# Side-chain substitutions in a minibinder against RNA polymerase subunit sigma-24

The target was RNA polymerase subunit sigma-24 from an unclassified member of Candidatus Omnitrophota, possibly just one domain of the protein. Its binding site was almost entirely helical, with leucine, isoleucine, valine and tyrosine side chains set among charged residues.

Target sequence: MIDEDVKLMLKFKAGDRSAFEALLDKYHAPIINFIYRFLGDKTESEDFAQEVFLRIYRSASNYTPQAKFSTWIYRIAKNLALNELRRKKTQKTSSIEEMVSTEEGERQRQFPDDKPSALQELERQDLIDAVRKAIDPLPPNQKTAVILSRYEGLSYEEIAEVIGCSVSAVKSLLSRAREALKERLSFYVKGH

Starting minibinder, 92 residues: SLLDDLIEAFEPFVAYLENPGAVTDEQHERIMRRLLRSLRAYVEAQRGRGNPFQIAFLKKITRTMIDHARNPDVRRQLEEILRMLEEDEANQ

The predicted pose of the binder on its target:
Amino acid sequence: MIDEDVKLMLKFKAGDRSAFEALLDKYHAPIINFIYRFLGDKTESEDFAQEVFLRIYRSASNYTPQAKFSTWIYRIAKNLALNELRRKKTQKTSSIEEMVSTEEGERQRQFPDDKPSALQELERQDLIDAVRKAIDPLPPNQKTAVILSRYEGLSYEEIAEVIGCSVSAVKSLLSRAREALKERLSFYVKGH
Amino acid sequence: SLLDDLIEAFEPFVAYLENPGAVTDEQHERIMRRLLRSLRAYVEAQRGRGNPFQIAFLKKITRTMIDHARNPDVRRQLEEILRMLEEDEANQ
Repeated sequence: MIDEDVKLMLKFKAGDRSAFEALLDKYHAPIINFIYRFLGDKTESEDFAQEVFLRIYRSASNYTPQAKFSTWIYRIAKNLALNELRRKKTQKTSSIEEMVSTEEGERQRQFPDDKPSALQELERQDLIDAVRKAIDPLPPNQKTAVILSRYEGLSYEEIAEVIGCSVSAVKSLLSRAREALKERLSFYVKGH
Repeated sequence: SLLDDLIEAFEPFVAYLENPGAVTDEQHERIMRRLLRSLRAYVEAQRGRGNPFQIAFLKKITRTMIDHARNPDVRRQLEEILRMLEEDEANQ
């Protein structure tokens, strides 16, 4: 059976613009959230998500379905996010430290407007941050595999397609990532 | 180990915190009970031995679980664990 998203993309290729709007509605939030897990910045993540959809839009005239639409769009999103992380590392090495953003400090002080408890939200965010900090230093393919498996719910076959490796390699990436996560999270539990 | 069990149970709970809509009610109950079980085992094994940072982190997990508990029995057990941690903190 043909993937429903592939059907929408083929309709869009044929001139049905409402089909593209349906794809945008379905993937807009997931793609922003996916990119955010690499970049940690909502504004950057929205900008890169927009670029993902522009690439999808521009590719319509030459679109030939070869894989699930979801693996294709996540591959584009992954490549954009990883390229940006690489640029940020290069900028850090070249003394970008002198241009420290203040966004980080102000975000730590802000709470939701509608507060069941400011403390509850701070503690929730601290737990999320502990896991994010454990994921951040993972090698790129391990990080991608963990994010796709854990947060996006992709199968091993789908992850292999996004990364461009074998299913066996995905299993190895996830095994190594799991061990690294356990090691780093044990630091928090042991009180370091 | 008890620590490994706790960490493995903790990760799904944090994934739930980031995206609650991605889990069914049955999955939520399984996540909560698995973490409750591993947390209780770890806290009981560490009674009177934890350092302040460890106790603070375990209290944060416990309080956040209480905030998300739907089952009254699970909530009561978490409140008991929180009291154990507060006692350990006071005895430092």

The binder met the site mainly through helices 1 and 3, and each step altered the best design so far. All structures and outcomes here were computed by structure prediction, not measured.

## Step 1: D4S and E18W

D4S with E18W, both in helix 1, scored far below the starting design. Binder D4 had rested against target K182, which the shorter serine hardly reached. Binder E18 had formed salt bridges with target R37 and R132 while touching I128. Tryptophan lay against the same residues and Y151, but offered the arginines no opposite charge.

Other contacts shifted too, and binder L17 lost its backbone hydrogen bond to target R124. Removing acids from a basic surface probably hurt, though neither substitution was tested alone.

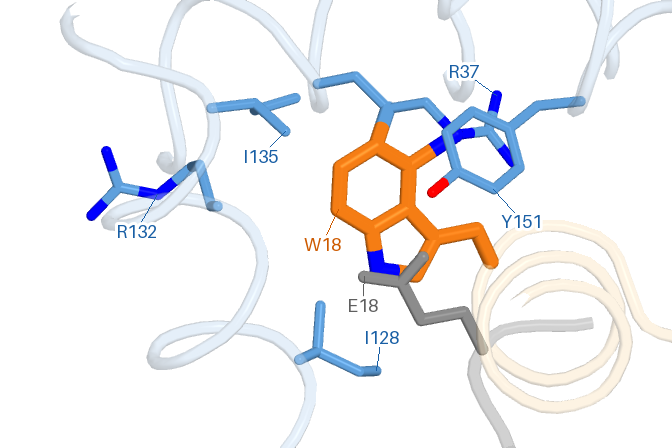
E18W near target R37, I128, R132 and Y151, with the old side chain in gray, the new one in orange and target residues in blue. In every panel, a dashed line is a polar contact in that particular model; the discussion ignores those that don't recur across predictions.

## Step 2: Y42W and T64I

Y42W in helix 2 with T64I in helix 3 was strongly disfavored by the calculation. Binder Y42 had contacted target V189, and binder T64 had sat against target R124 and L127. The variant could not be placed reliably on the target. Both replacements added bulk, so crowding was one possible cause.

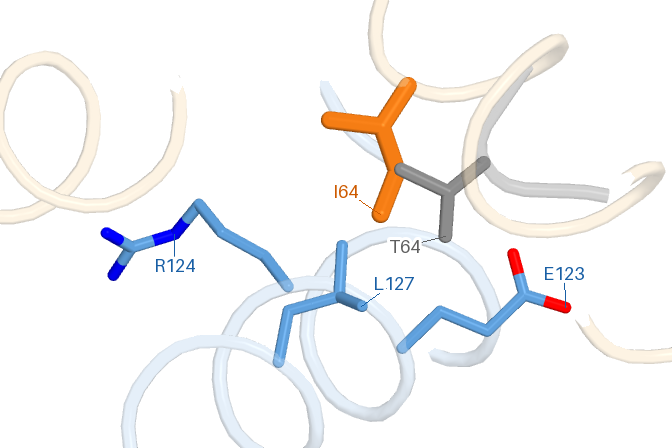
T64I beside target E123, R124 and L127.

## Step 3: Y42M

Y42M alone was predicted to weaken binding. Unlike the tyrosine, which had leaned on target V189, methionine found no consistent partner. In helix 1, binder L3 also lost target S186 and K190, and binder I7 lost target S186. The rigid ring may have helped seat this end of the interface in a way that a flexible chain could not.

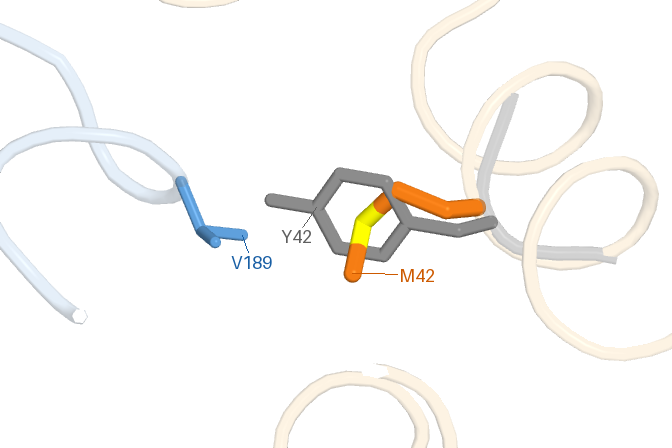
Y42M near target V189, with the old binder superimposed on the new pose.

## Step 4: A15I and E18D

The helix 1 pair A15I and E18D was predicted to be very damaging. Binder I15 touched target Y151 as alanine had, and binder D18 kept the salt bridges to target R37 and R132. Farther away, binder L3 lost target S186 and binder F57 lost target A130. These modest changes did not explain so large a drop.

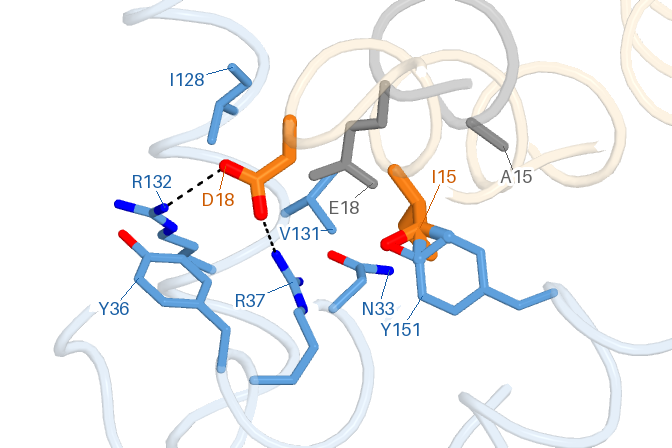
E18D and A15I among target R37, I128, R132 and Y151.

## Step 5: E11A and R63M

Combining E11A with R63M gave a variant that scored far below the starting design. Binder E11, in helix 1, had only grazed target R150 and L181, whereas binder R63, in helix 3, had formed a salt bridge with target E123. No dependable complex emerged. Losing that charge pair was a plausible cost, but its effect could not be separated from that of E11A.

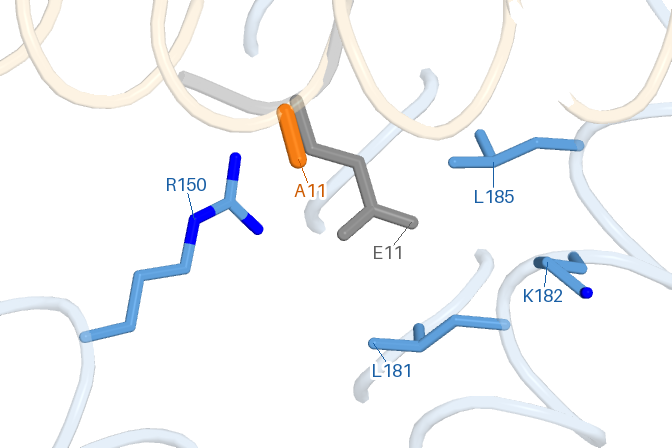
E11A near target R150, L181, K182 and L185, with the variant overlaid on the earlier pose.

## Step 6: L3V and E18L

L3V with E18L was predicted to weaken binding greatly. Binder L3, early in helix 1, had nestled against target S186, V189 and K190, and binder E18 had paired with target R37 and R132. The new pose was too uncertain to interpret. Valine's shorter reach and leucine's lack of charge could each have contributed.

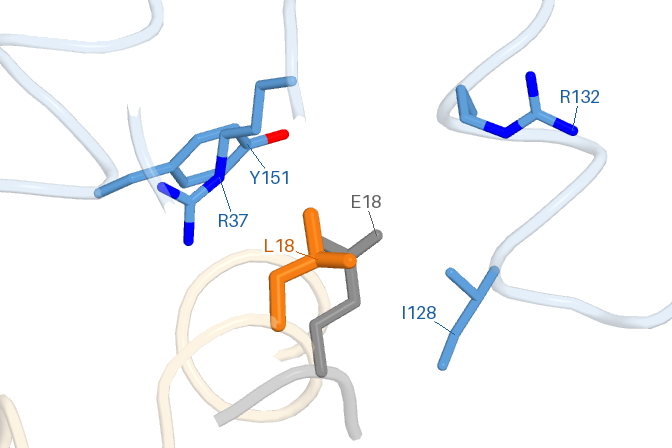
E18L with target R37, I128, R132 and Y151.

## Step 7: E11N and L17D

The calculation heavily disfavored E11N with L17D, both in helix 1. Binder E11 had made little contact, but binder L17 had lain against target R124, L127 and I128. The variant's placement was unresolved. A charged aspartate would be costly to bury beside leucine and isoleucine, which suggested an explanation without ruling out a part for E11N.

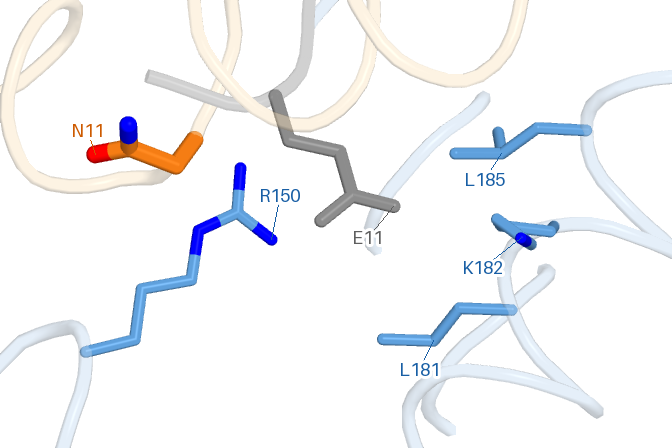
E11N near target R150, L181, K182 and L185, with the variant superimposed on the earlier pose.

## Step 8: L6I and K60W

L6I with K60W was predicted to be severely damaging. Binder L6, in helix 1, had just brushed target V189. Binder K60, in helix 3, had stretched along target E123 and L127 and formed a salt bridge with D126. Lysine's hydrocarbon stem and positive tip seemed better matched to this mixed patch than a bulky neutral ring, but with paired substitutions and no trustworthy pose, the cause stayed open.

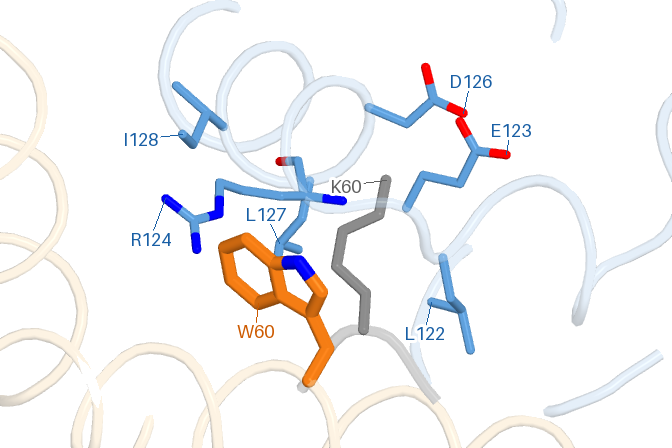
K60W beside target E123, D126 and L127.

## Step 9: I61P

I61P scored far below the starting design. Binder I61 had made only glancing contact with target L127, yet the proline variant had no clear binding position. Proline lacks the backbone amide hydrogen that a helix needs, so it probably distorted helix 3 and disturbed neighboring binder residues such as F57, K60 and T64.

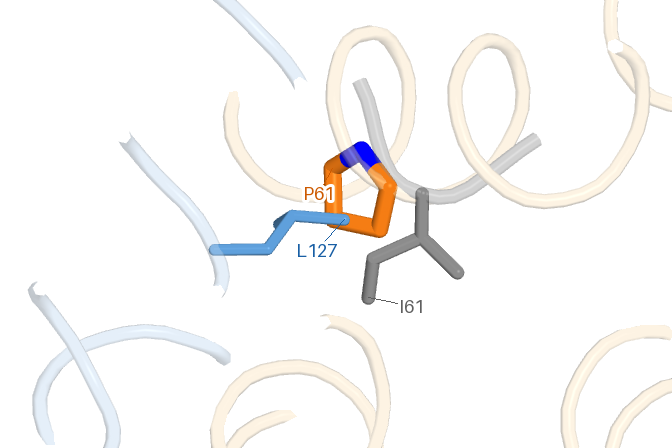
I61P near target L127, with the variant overlaid on the earlier pose.

## Step 10: N19H and T64V

N19H with T64V was predicted to be tolerated, scoring about level with the starting design. Binder N19, in a loop, had no regular partner, while histidine made a hydrogen bond to target R37. Binder V64, close to threonine in size and shape, kept target R124 and L127 and added E123. The added contacts brought no net gain, and the pair was not carried forward.

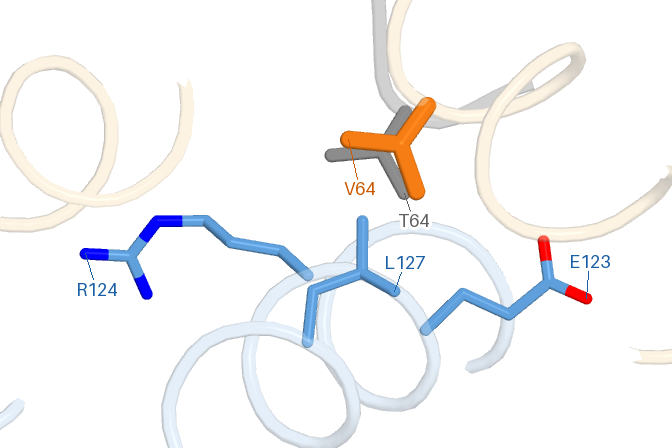
T64V against target E123, R124 and L127.

## Step 11: F53K

F53K, in helix 3, left predicted binding essentially unchanged and was not kept. Lysine touched target G191, in a loop at the end of the chain, just as phenylalanine had. This peripheral contact apparently did not require an aromatic ring.

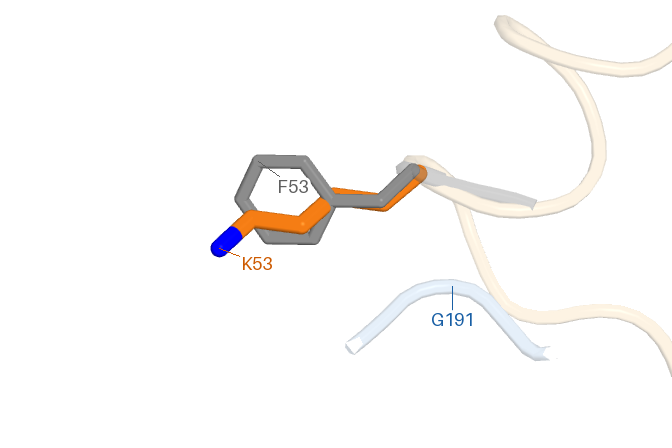
F53K next to target G191.

## Step 12: F53G

F53G was neither favored nor disfavored by the calculation. Removing the binder's side chain nearly erased the contact with target G191, suggesting that it had contributed little. The starting sequence remained the best design so far.

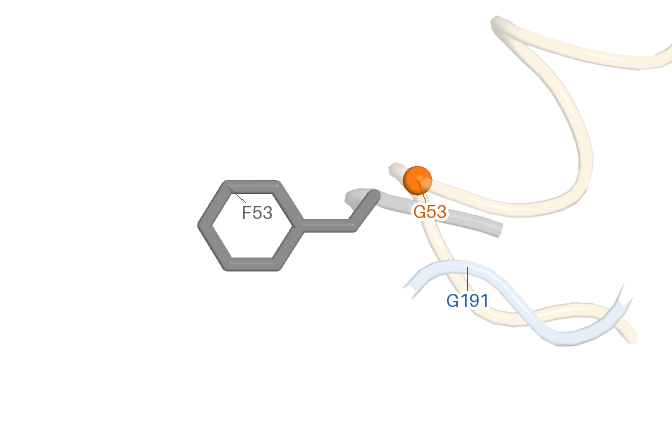
F53G next to target G191.

## Step 13: E11M and A15V

E11M with A15V, both in helix 1, was predicted to strengthen binding. Where binder E11 had skimmed the surface, methionine settled against target R150, L181 and L185. Binder V15 retained alanine's contact with target Y151 and also reached R150, while binder E8 gained packing against target R178.

Nonpolar side chains probably suited the target's leucines and the hydrocarbon portion of R150, though each substitution's share was unknown. Both were carried forward.

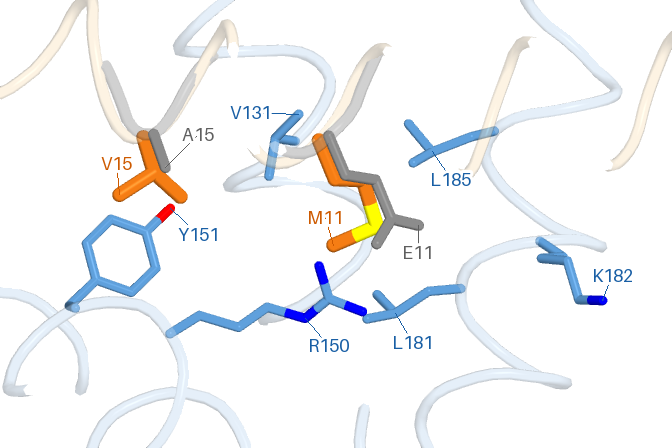
E11M and A15V among target R150, Y151, L181 and L185.

## Step 14: P12N

P12N, added to the E11M and A15V design, was predicted to be advantageous and was kept. Binder P12 had scarcely reached target R150, whereas asparagine formed a hydrogen bond with it. Binder E8 lost its recently gained packing on target R178. The benefit may have come from the new bond, from removing a proline within helix 1, or from both.

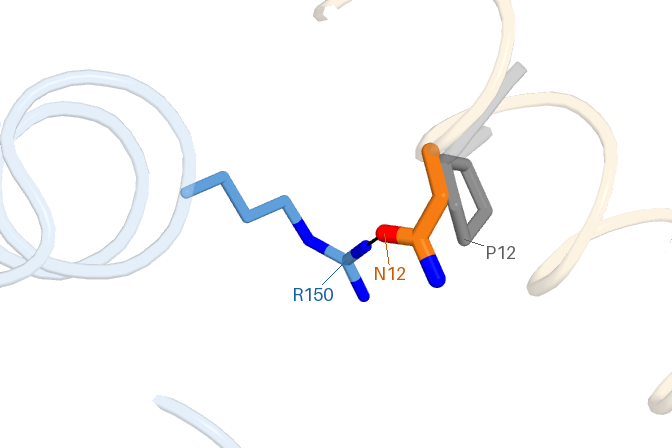
P12N beside target R150.

## Step 15: M11F

M11F scored about the same as the best design so far and was not adopted. The ring kept methionine's contacts with target R150 and L181 and added V131, I135 and Y151, but gave up L185. Binder V15 also lost target R150. Gains and losses may have balanced, with either large nonpolar side chain serving similarly.

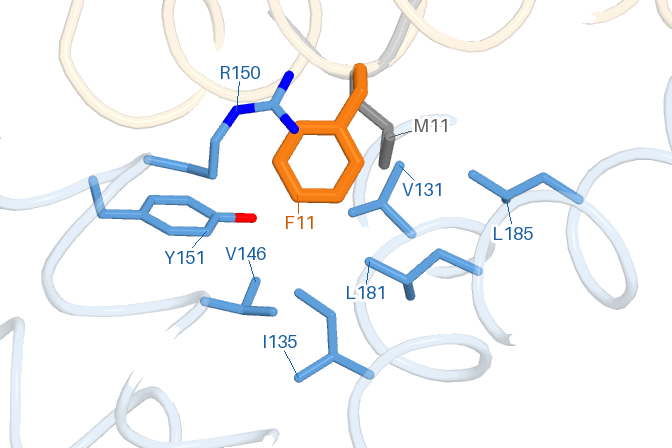
M11F among target V131, I135, R150, Y151, L181 and L185.

## The final design

The best design overall carried E11M, P12N and A15V. It scored far above the start, and its interface was predicted with confidence.

Final sequence: SLLDDLIEAFMNFVVYLENPGAVTDEQHERIMRRLLRSLRAYVEAQRGRGNPFQIAFLKKITRTMIDHARNPDVRRQLEEILRMLEEDEANQ

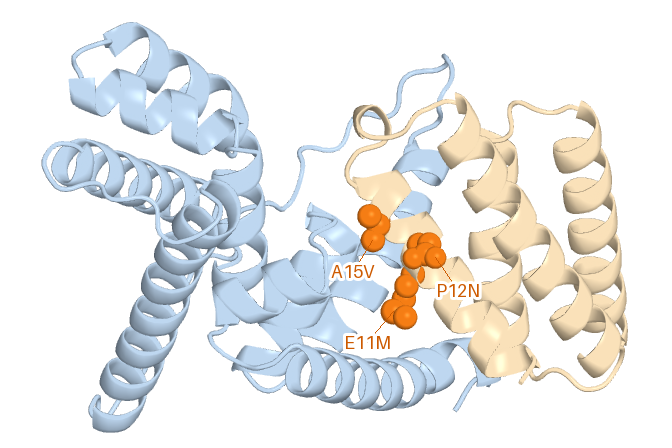
The whole final complex, with the target in pale blue, the binder in pale orange and the E11M, P12N and A15V side chains as orange spheres.

## What this target wants from a binder

The predictions favored a nonpolar center. Binder F10, V14, L17 and F57 gathered around target L127, while binder L3, I7 and Y42 covered the target stretch from K182 to K190. The gains came near target R150, Y151 and L181, from a large nonpolar residue at binder position 11 (methionine or phenylalanine) together with valine at 15, and a hydrogen-bonding asparagine at 12.

Around that center, the favored designs kept complementary charges: binder D4 near target K182, binder E18 near target R132, and binder K60 and R63 near target D126 and E123. Evidence that these mattered came only from paired substitutions. Binder position 53 was permissive, and valine at 64 was tolerated alongside N19H.

The calculations argued most directly against proline at binder position 61 and methionine in place of Y42. More tentatively, they advised against replacing binder E18, removing the charges on K60 or R63, or putting an acid where L17 met the target's nonpolar surface.